Scientist: The target is a lipocalin-like domain-containing protein from Aspergillus.

Target sequence: MPSATGALSANFNNFTGKWNVEGYEAELHGNFSQSVENWQSDATLEYDNVQDLVGTFSVQSGPSYVGVLDISLTLTNQAGKQIKITGPLSSPISQRTPIAGQGSWSIRM

Starting nanobody, numbered sequentially along the chain: QVQLVETGGGLVQAGGSLRLSCAASGSTYIDIYDGWFRQAPGKEREFVATIKTSDGIIYYADSVKGRFTISRDNGKNMVYLQMHSLKPEDTAIYYCAALRRKLSPSPSYNTYWGQGTQVTVSS

Structure prediction before any mutation:
Amino acid sequence: MPSATGALSANFNNFTGKWNVEGYEAELHGNFSQSVENWQSDATLEYDNVQDLVGTFSVQSGPSYVGVLDISLTLTNQAGKQIKITGPLSSPISQRTPIAGQGSWSIRM
Amino acid sequence: QVQLVETGGGLVQAGGSLRLSCAASGSTYIDIYDGWFRQAPGKEREFVATIKTSDGIIYYADSVKGRFTISRDNGKNMVYLQMHSLKPEDTAIYYCAALRRKLSPSPSYNTYWGQGTQVTVSS
Repeated sequence: MPSATGALSANFNNFTGKWNVEGYEAELHGNFSQSVENWQSDATLEYDNVQDLVGTFSVQSGPSYVGVLDISLTLTNQAGKQIKITGPLSSPISQRTPIAGQGSWSIRM
Repeated sequence: QVQLVETGGGLVQAGGSLRLSCAASGSTYIDIYDGWFRQAPGKEREFVATIKTSDGIIYYADSVKGRFTISRDNGKNMVYLQMHSLKPEDTAIYYCAALRRKLSPSPSYNTYWGQGTQVTVSS
């Protein structure tokens, strides 16, 4: 499964991320179902195809969480393809929070 | 896979001390955080202490600051929690935790947990 290293951060319930994926600049923006402490992560994006990084996605409730030491997000796009984002937090937060949410990709050459 | 084994739990009087140890085994991972969590009956698992391996910075929960000390023995893959001035409120199952980055074939992060060791502080 291909992967790219980049960054993901959140401020309240808003999250944003950016990766260089096979020469494309892939950004995502979205909202979690609830606010958590602010955080940032040098996060790894795991994907099957760069073409899957388009349109809208949901953050799957159940497998997805933020904190205390890391994040793990399972995104499902409109075609049912899963994209996984994992990474350490730059510093710990107080609680591990199961999370859900939604957002969209913005990708450019 | 990473395996974590805690030792050192037991029964102690209030005001007493215990030292917990966590032995880590496994290969092909990059160490990110080593830490301790605890879970008292009827409560959610809570953070106690961690060391970030990249810079050695140590973080403690407010409830244990000044009483507990986390340390790591790089040569032995051992993590310790030295507990002093123990209170009945410290009674819990203590878990060793390790955040590791898998190197290959798909780099990812995962948290590994030990089985836990019981600490009971009597008044």

All structures and binding effects here are computed by a prediction model, not measured in a laboratory.

What does Lys52Tyr do in the nanobody's CDR2?

Colleague: Computed binding goes down sharply. Lys52 hydrogen-bonds to the backbone of Ser90, in a target loop, whereas the tyrosine candidate has no reliable bound arrangement. A flexible amine can probably reach that backbone in a way that a rigid ring cannot.

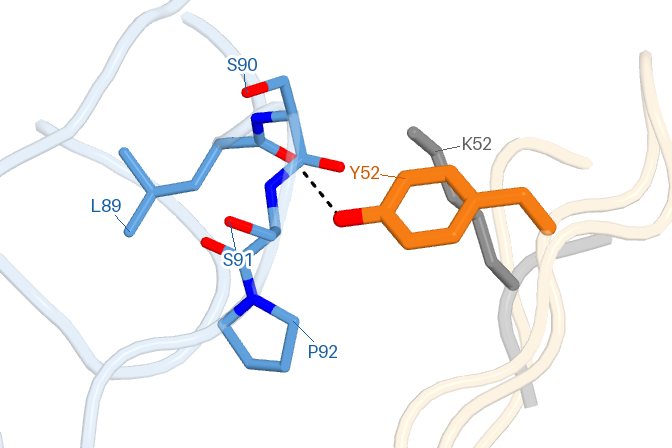
Lys52Tyr near target Leu89 to Pro92, with the old side chain gray, the new one orange and the target's residues blue. Here and below, any dashes link polar atoms that lie close in one sampled model; the discussion ignores those that don't recur across predictions.

Scientist: What about Tyr33Phe in CDR1 together with Thr50Glu in CDR2?

Colleague: The pair is strongly disfavored by the calculation. In the parent sequence, Tyr33 rests against the target's Leu69 and Pro92 and hydrogen-bonds to its Leu89 backbone, while Thr50 also touches Leu69. The candidate cannot be placed with confidence. Removing a hydroxyl and putting a charge beside a leucine could each be costly, but this pair doesn't separate them.

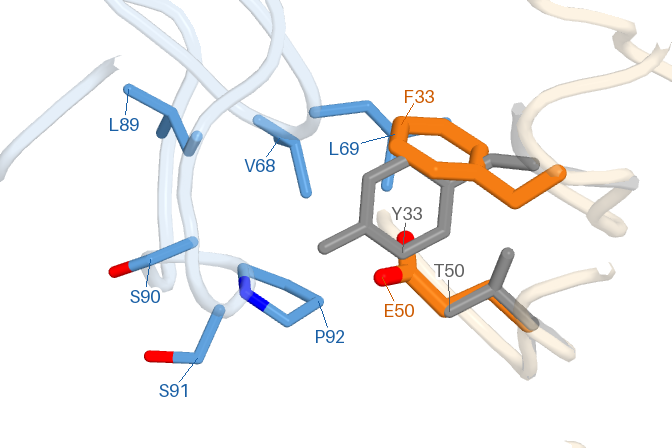
Tyr33Phe and Thr50Glu laid onto the parent's pose, near target Val68, Leu69 and Leu89 to Pro92.

Scientist: And Tyr33Arg with Thr111Val in CDR3?

Colleague: That is expected to hurt badly, and the binding mode becomes uncertain. Arginine can donate hydrogen bonds, but it replaces the aromatic ring between the target's Leu69 and Pro92 with a charged chain. The binder's Thr111 only grazes target Tyr65 and Asp70, so I suspect position 33, without being able to isolate it.

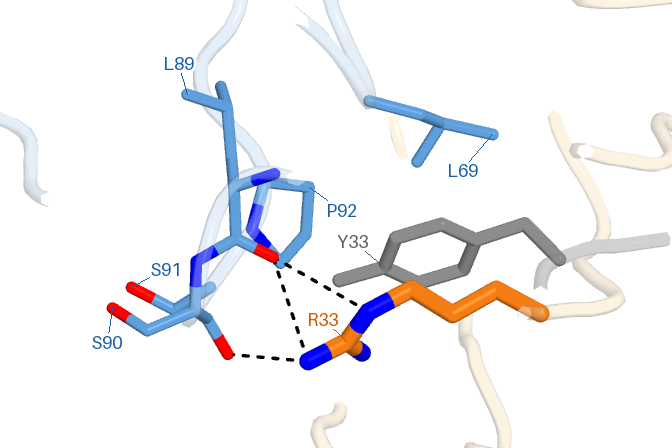
Tyr33Arg near target Leu69 and Leu89 to Pro92.

Scientist: What happens with Tyr33Phe alone?

Colleague: Computed binding falls steeply, with no dependable pose. Phenylalanine keeps the ring and lacks only the hydroxyl, which suggests that the hydrogen bond to the target's Leu89 backbone is central. This mutation could by itself account for the earlier drop alongside Thr50Glu, so the glutamate's effect remains unknown.

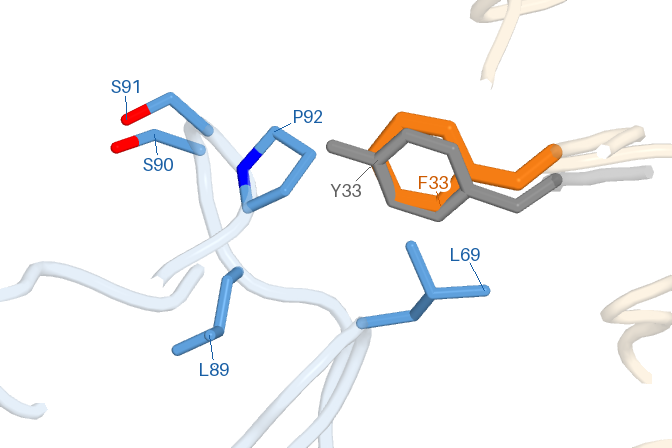
Tyr33Phe near target Leu69 and Leu89 to Pro92.

Scientist: How does Lys52Phe fare with Ser106Pro in CDR3?

Colleague: The calculation heavily disfavors it, and finds no convincing complex. Lys52 bonds to the target's Ser90 backbone and Ser106 to its Met1 backbone, and neither new side chain can donate a hydrogen bond. The result resembles Lys52Tyr, though the proline may contribute too.

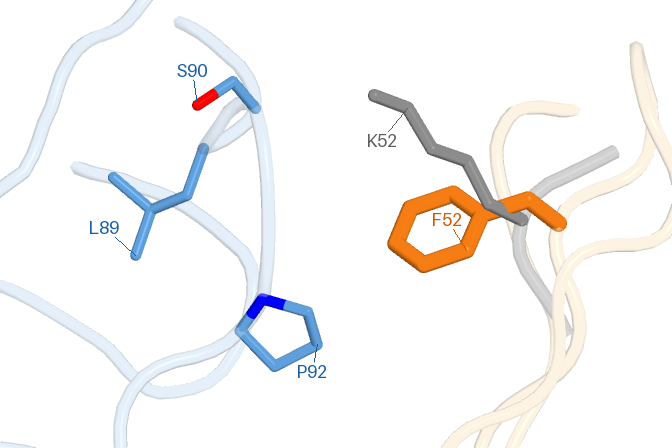
Lys52Phe laid onto the parent's pose, near target Leu89, Ser90 and Pro92.

Scientist: What does Tyr59Val do in CDR2?

Colleague: It is expected to hurt. Tyr59 lies against the target's Ser91 and Pro92, while the shorter valine makes no lasting contact. The binder's Phe47 and Thr50 move from target Val68 and Leu69, respectively, to Pro92. Its Phe37 loses Leu69, and its Ser106 gains a hydrogen bond to target Glu46. The nanobody seems to shift once the ring is gone.

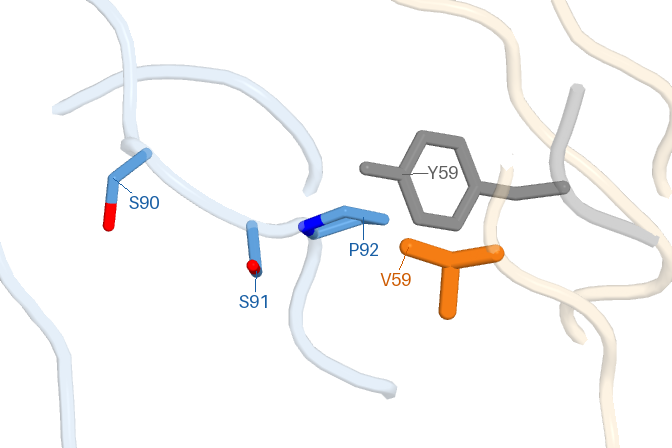
Tyr59Val near target Ser90, Ser91 and Pro92.

Scientist: And Tyr109Gly in CDR3?

Colleague: Computed binding goes down a long way. Tyr109 covers the target strand at Thr86, Gly87 and Pro88, and glycine makes no persistent contact there. The binder's Phe37 also loses target Leu69. Since Gly87 has no side chain, the binder probably has to supply the bulk at this spot, and glycine may loosen CDR3 as well.

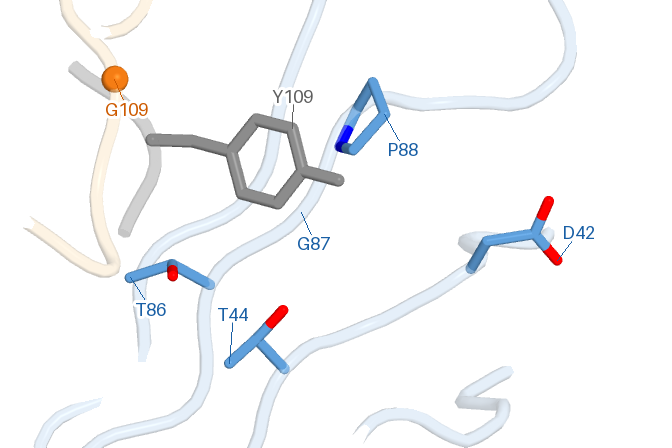
Tyr109Gly near target Asp42, Thr44 and Thr86 to Pro88.

Scientist: What about Asp34Glu in CDR1?

Colleague: It is favored by the calculation, and this candidate becomes the parent sequence. Neither aspartate nor glutamate keeps in touch with the target, and the binder's Tyr109 even loses target Thr86, so the contacts don't explain the gain. The longer side chain might help position neighboring Tyr33, but that is a guess.

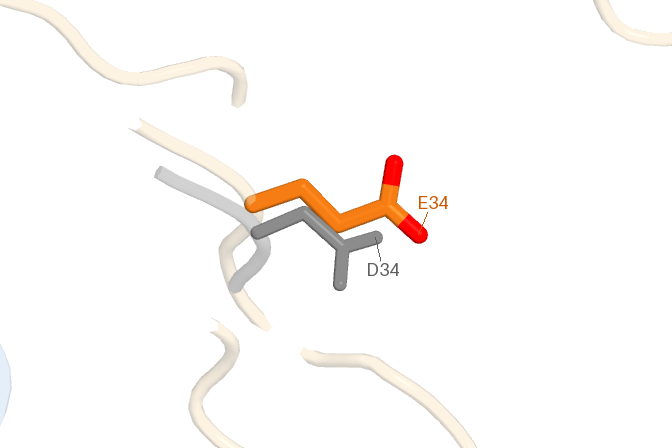
Asp34Glu, with no target residue close enough to be drawn.

Scientist: How does Tyr59Val behave with Glu34 in place?

Colleague: It is expected to hurt a great deal. Valine now reaches the target's Pro92 but lacks tyrosine's contact with Ser91, and the binder's Tyr109 regains target Thr86. Valine is disfavored in both backgrounds, which suggests that this loop needs broader cover than a small branched side chain gives.

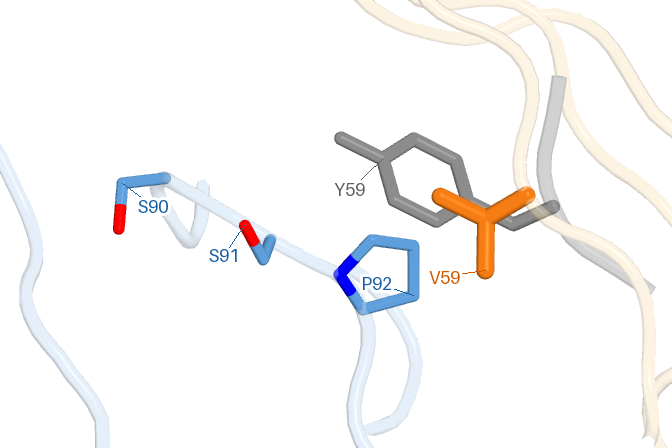
Tyr59Val near target Ser90, Ser91 and Pro92.

Scientist: And Tyr59Pro combined with Tyr109Met?

Colleague: Computed binding drops sharply, leaving no trustworthy pose. The candidate gives up the ring over the target's Ser91 and Pro92 and the ring over its Gly87 and Pro88. Proline could also distort the nanobody's own backbone. With both changed, methionine can't be judged separately.

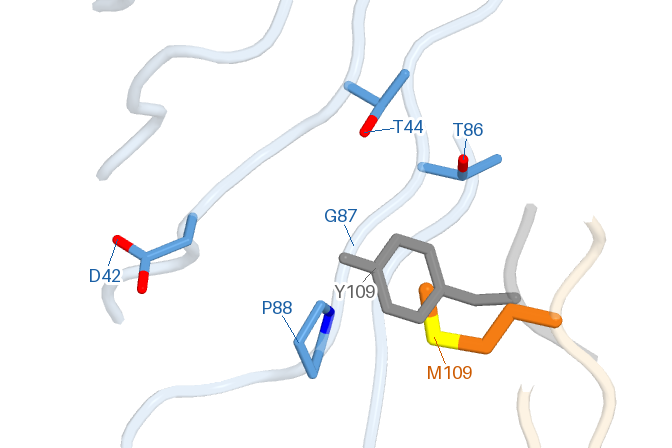
Tyr109Met near target Asp42, Thr44 and Thr86 to Pro88.

Scientist: What does Ser106Pro do by itself?

Colleague: Computed binding is essentially unchanged, so the parent sequence stays. In this parent, Ser106 merely brushes the target's Met1 and Ser3. Proline brushes those and Glu46, while the binder's Tyr109 picks up target Thr86. That tolerance points to Lys52Phe as the likelier cause of the earlier paired loss, although the background differs.

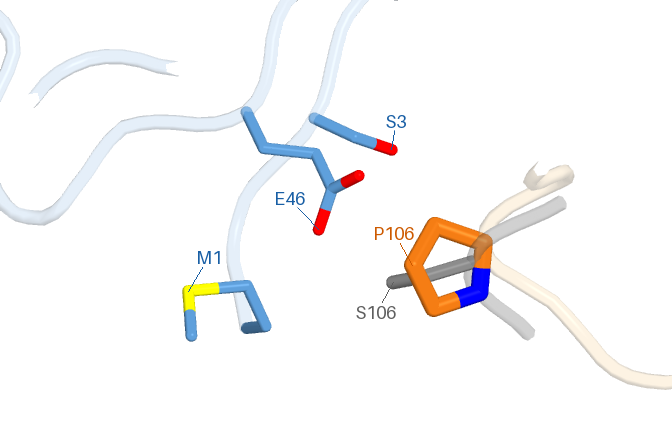
Ser106Pro near target Met1, Ser3 and Glu46.

Scientist: What about Tyr33Arg with Leu99Arg in CDR3?

Colleague: The calculation strongly disfavors the pair and cannot settle on a binding mode. Tyr33 in this parent bonds to the target backbone at Leu89 and Ser90, besides touching Leu69 and Pro92. The binder's Leu99 nestles against target Leu69, Asp70 and Pro88. Arginine might pair with Asp70, but the surface is otherwise largely nonpolar and probably suits charges poorly. Neither mutation is isolated.

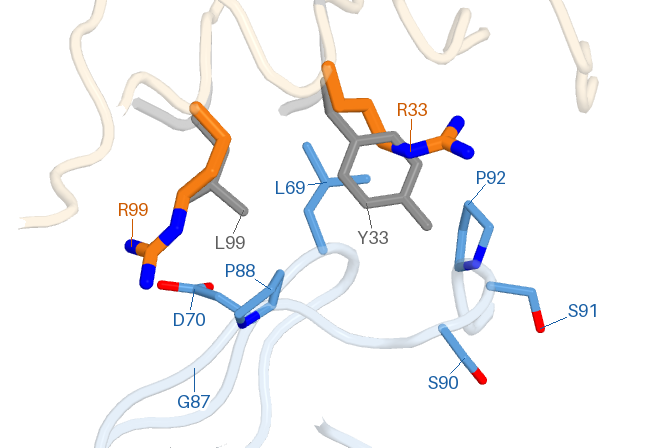
Tyr33Arg and Leu99Arg laid onto the parent's pose, near target Leu69, Asp70, Gly87, Pro88 and Ser90 to Pro92.

Scientist: And Lys102Arg with Tyr109Leu, both in CDR3?

Colleague: Computed binding goes up, and both mutations join Glu34 in the parent sequence. Leu109 covers the target's Gly87 and Pro88 as tyrosine does, so an aromatic ring appears unnecessary there. Position 102 stays positive and has no sustained target contact with either residue. The contacts don't reveal why the pair gains, and neither mutation can take the credit alone.

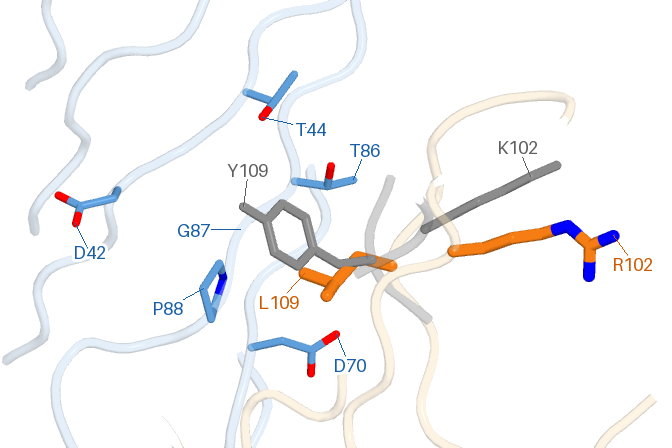
Tyr109Leu and Lys102Arg near target Asp42, Thr44, Asp70 and Thr86 to Pro88.

Scientist: What does Pro107Gly do in the same loop?

Colleague: The calculation is about neutral on it, and the parent sequence keeps proline. Neither residue engages the target consistently. Glycine allows much more backbone freedom, so proline's rigidity seems to matter little here.

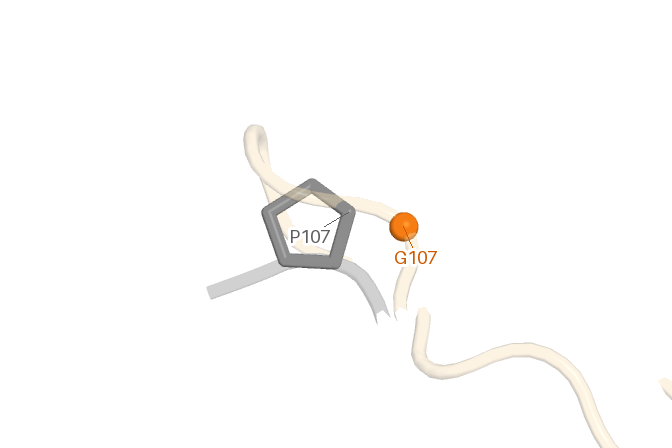
Pro107Gly, with no target residue close enough to be drawn.

Scientist: And Ser106Pro on this parent?

Colleague: Computed binding holds about level, and serine stays. Position 106 now has no stable contact with the target, as either serine or proline. The starting design's hydrogen bond to target Met1 therefore looks dispensable.

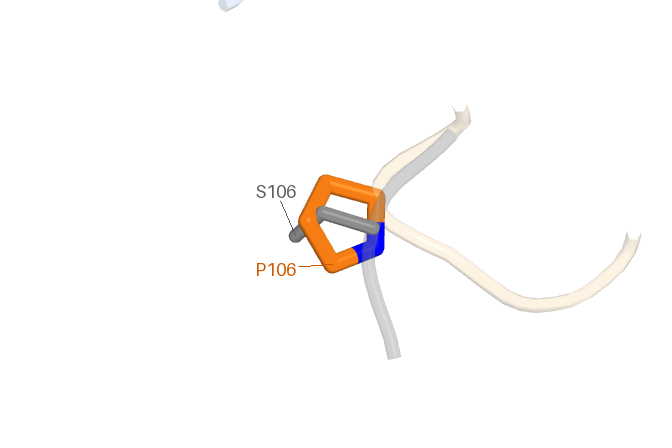
Ser106Pro, with no target residue close enough to be drawn.

Scientist: How about Tyr33Trp with Leu109Ile?

Colleague: That is expected to hurt considerably. Tyr33 in this parent bonds to the target backbone at Leu89, Ser90 and Ser91. Tryptophan keeps the Leu89 bond and lies against Leu69, Ser91 and Pro92, but loses the bonds to Ser90 and Ser91. Ile109 still covers target Gly87 and Pro88, and the binder's Thr50 regains target Leu69. The lost hydrogen bonds are a plausible cause, though isoleucine's different branching could also matter.

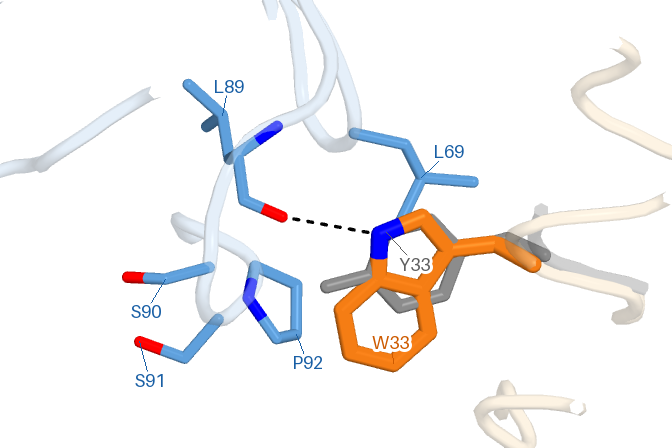
Tyr33Trp near target Leu69 and Leu89 to Pro92.

Scientist: Which design comes out best overall?

Colleague: The one carrying Asp34Glu, Lys102Arg and Tyr109Leu. Its predicted binding is far better than the starting design's, and its interface is modelled with confidence.

Its sequence is: QVQLVETGGGLVQAGGSLRLSCAASGSTYIDIYEGWFRQAPGKEREFVATIKTSDGIIYYADSVKGRFTISRDNGKNMVYLQMHSLKPEDTAIYYCAALRRRLSPSPSLNTYWGQGTQVTVSS

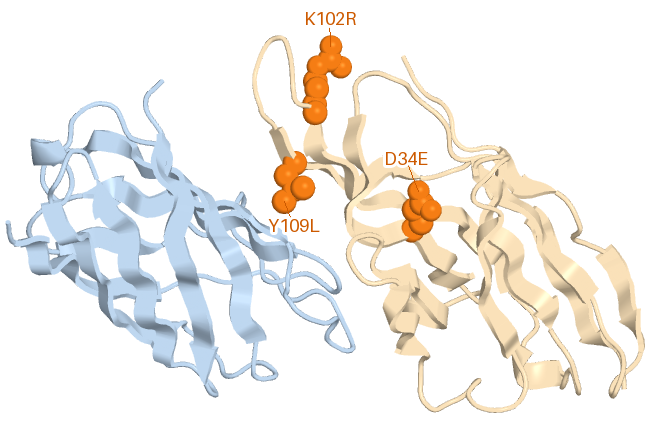
The whole final complex, with the target pale blue, the binder pale orange and the side chains that differ from the start as orange spheres.

Scientist: So what does this target want from a binder?

Colleague: The predictions favor nonpolar cover for its Val68, Leu69, Gly87, Pro88 and Pro92, combined with hydrogen bonds to its loop backbone from Leu89 to Ser91. The binder's Tyr33 supplies both, and even phenylalanine is a poor substitute. Position 52 favors lysine, which reaches the Ser90 backbone, and position 59 favors tyrosine's broad ring over Ser91 and Pro92. Position 109 needs nonpolar bulk over Gly87 and Pro88, with leucine in the best design.

The binder's Leu99 meets target Leu69, Asp70 and Pro88, its Ile32 meets Pro88, and its framework Phe37 and Phe47 cover the patch at Val68 and Leu69, though none of these is mutated alone. Glu34 is favored without a direct contact, Arg102 is supported only together with Leu109, and positions 106 and 107 tolerate the changes tried.

The predictions argue against replacing Tyr33, putting an aromatic ring at 52, shrinking 59 or stripping 109 to glycine. New charges facing the target's Leu69 also look risky, although that evidence comes only from paired mutations.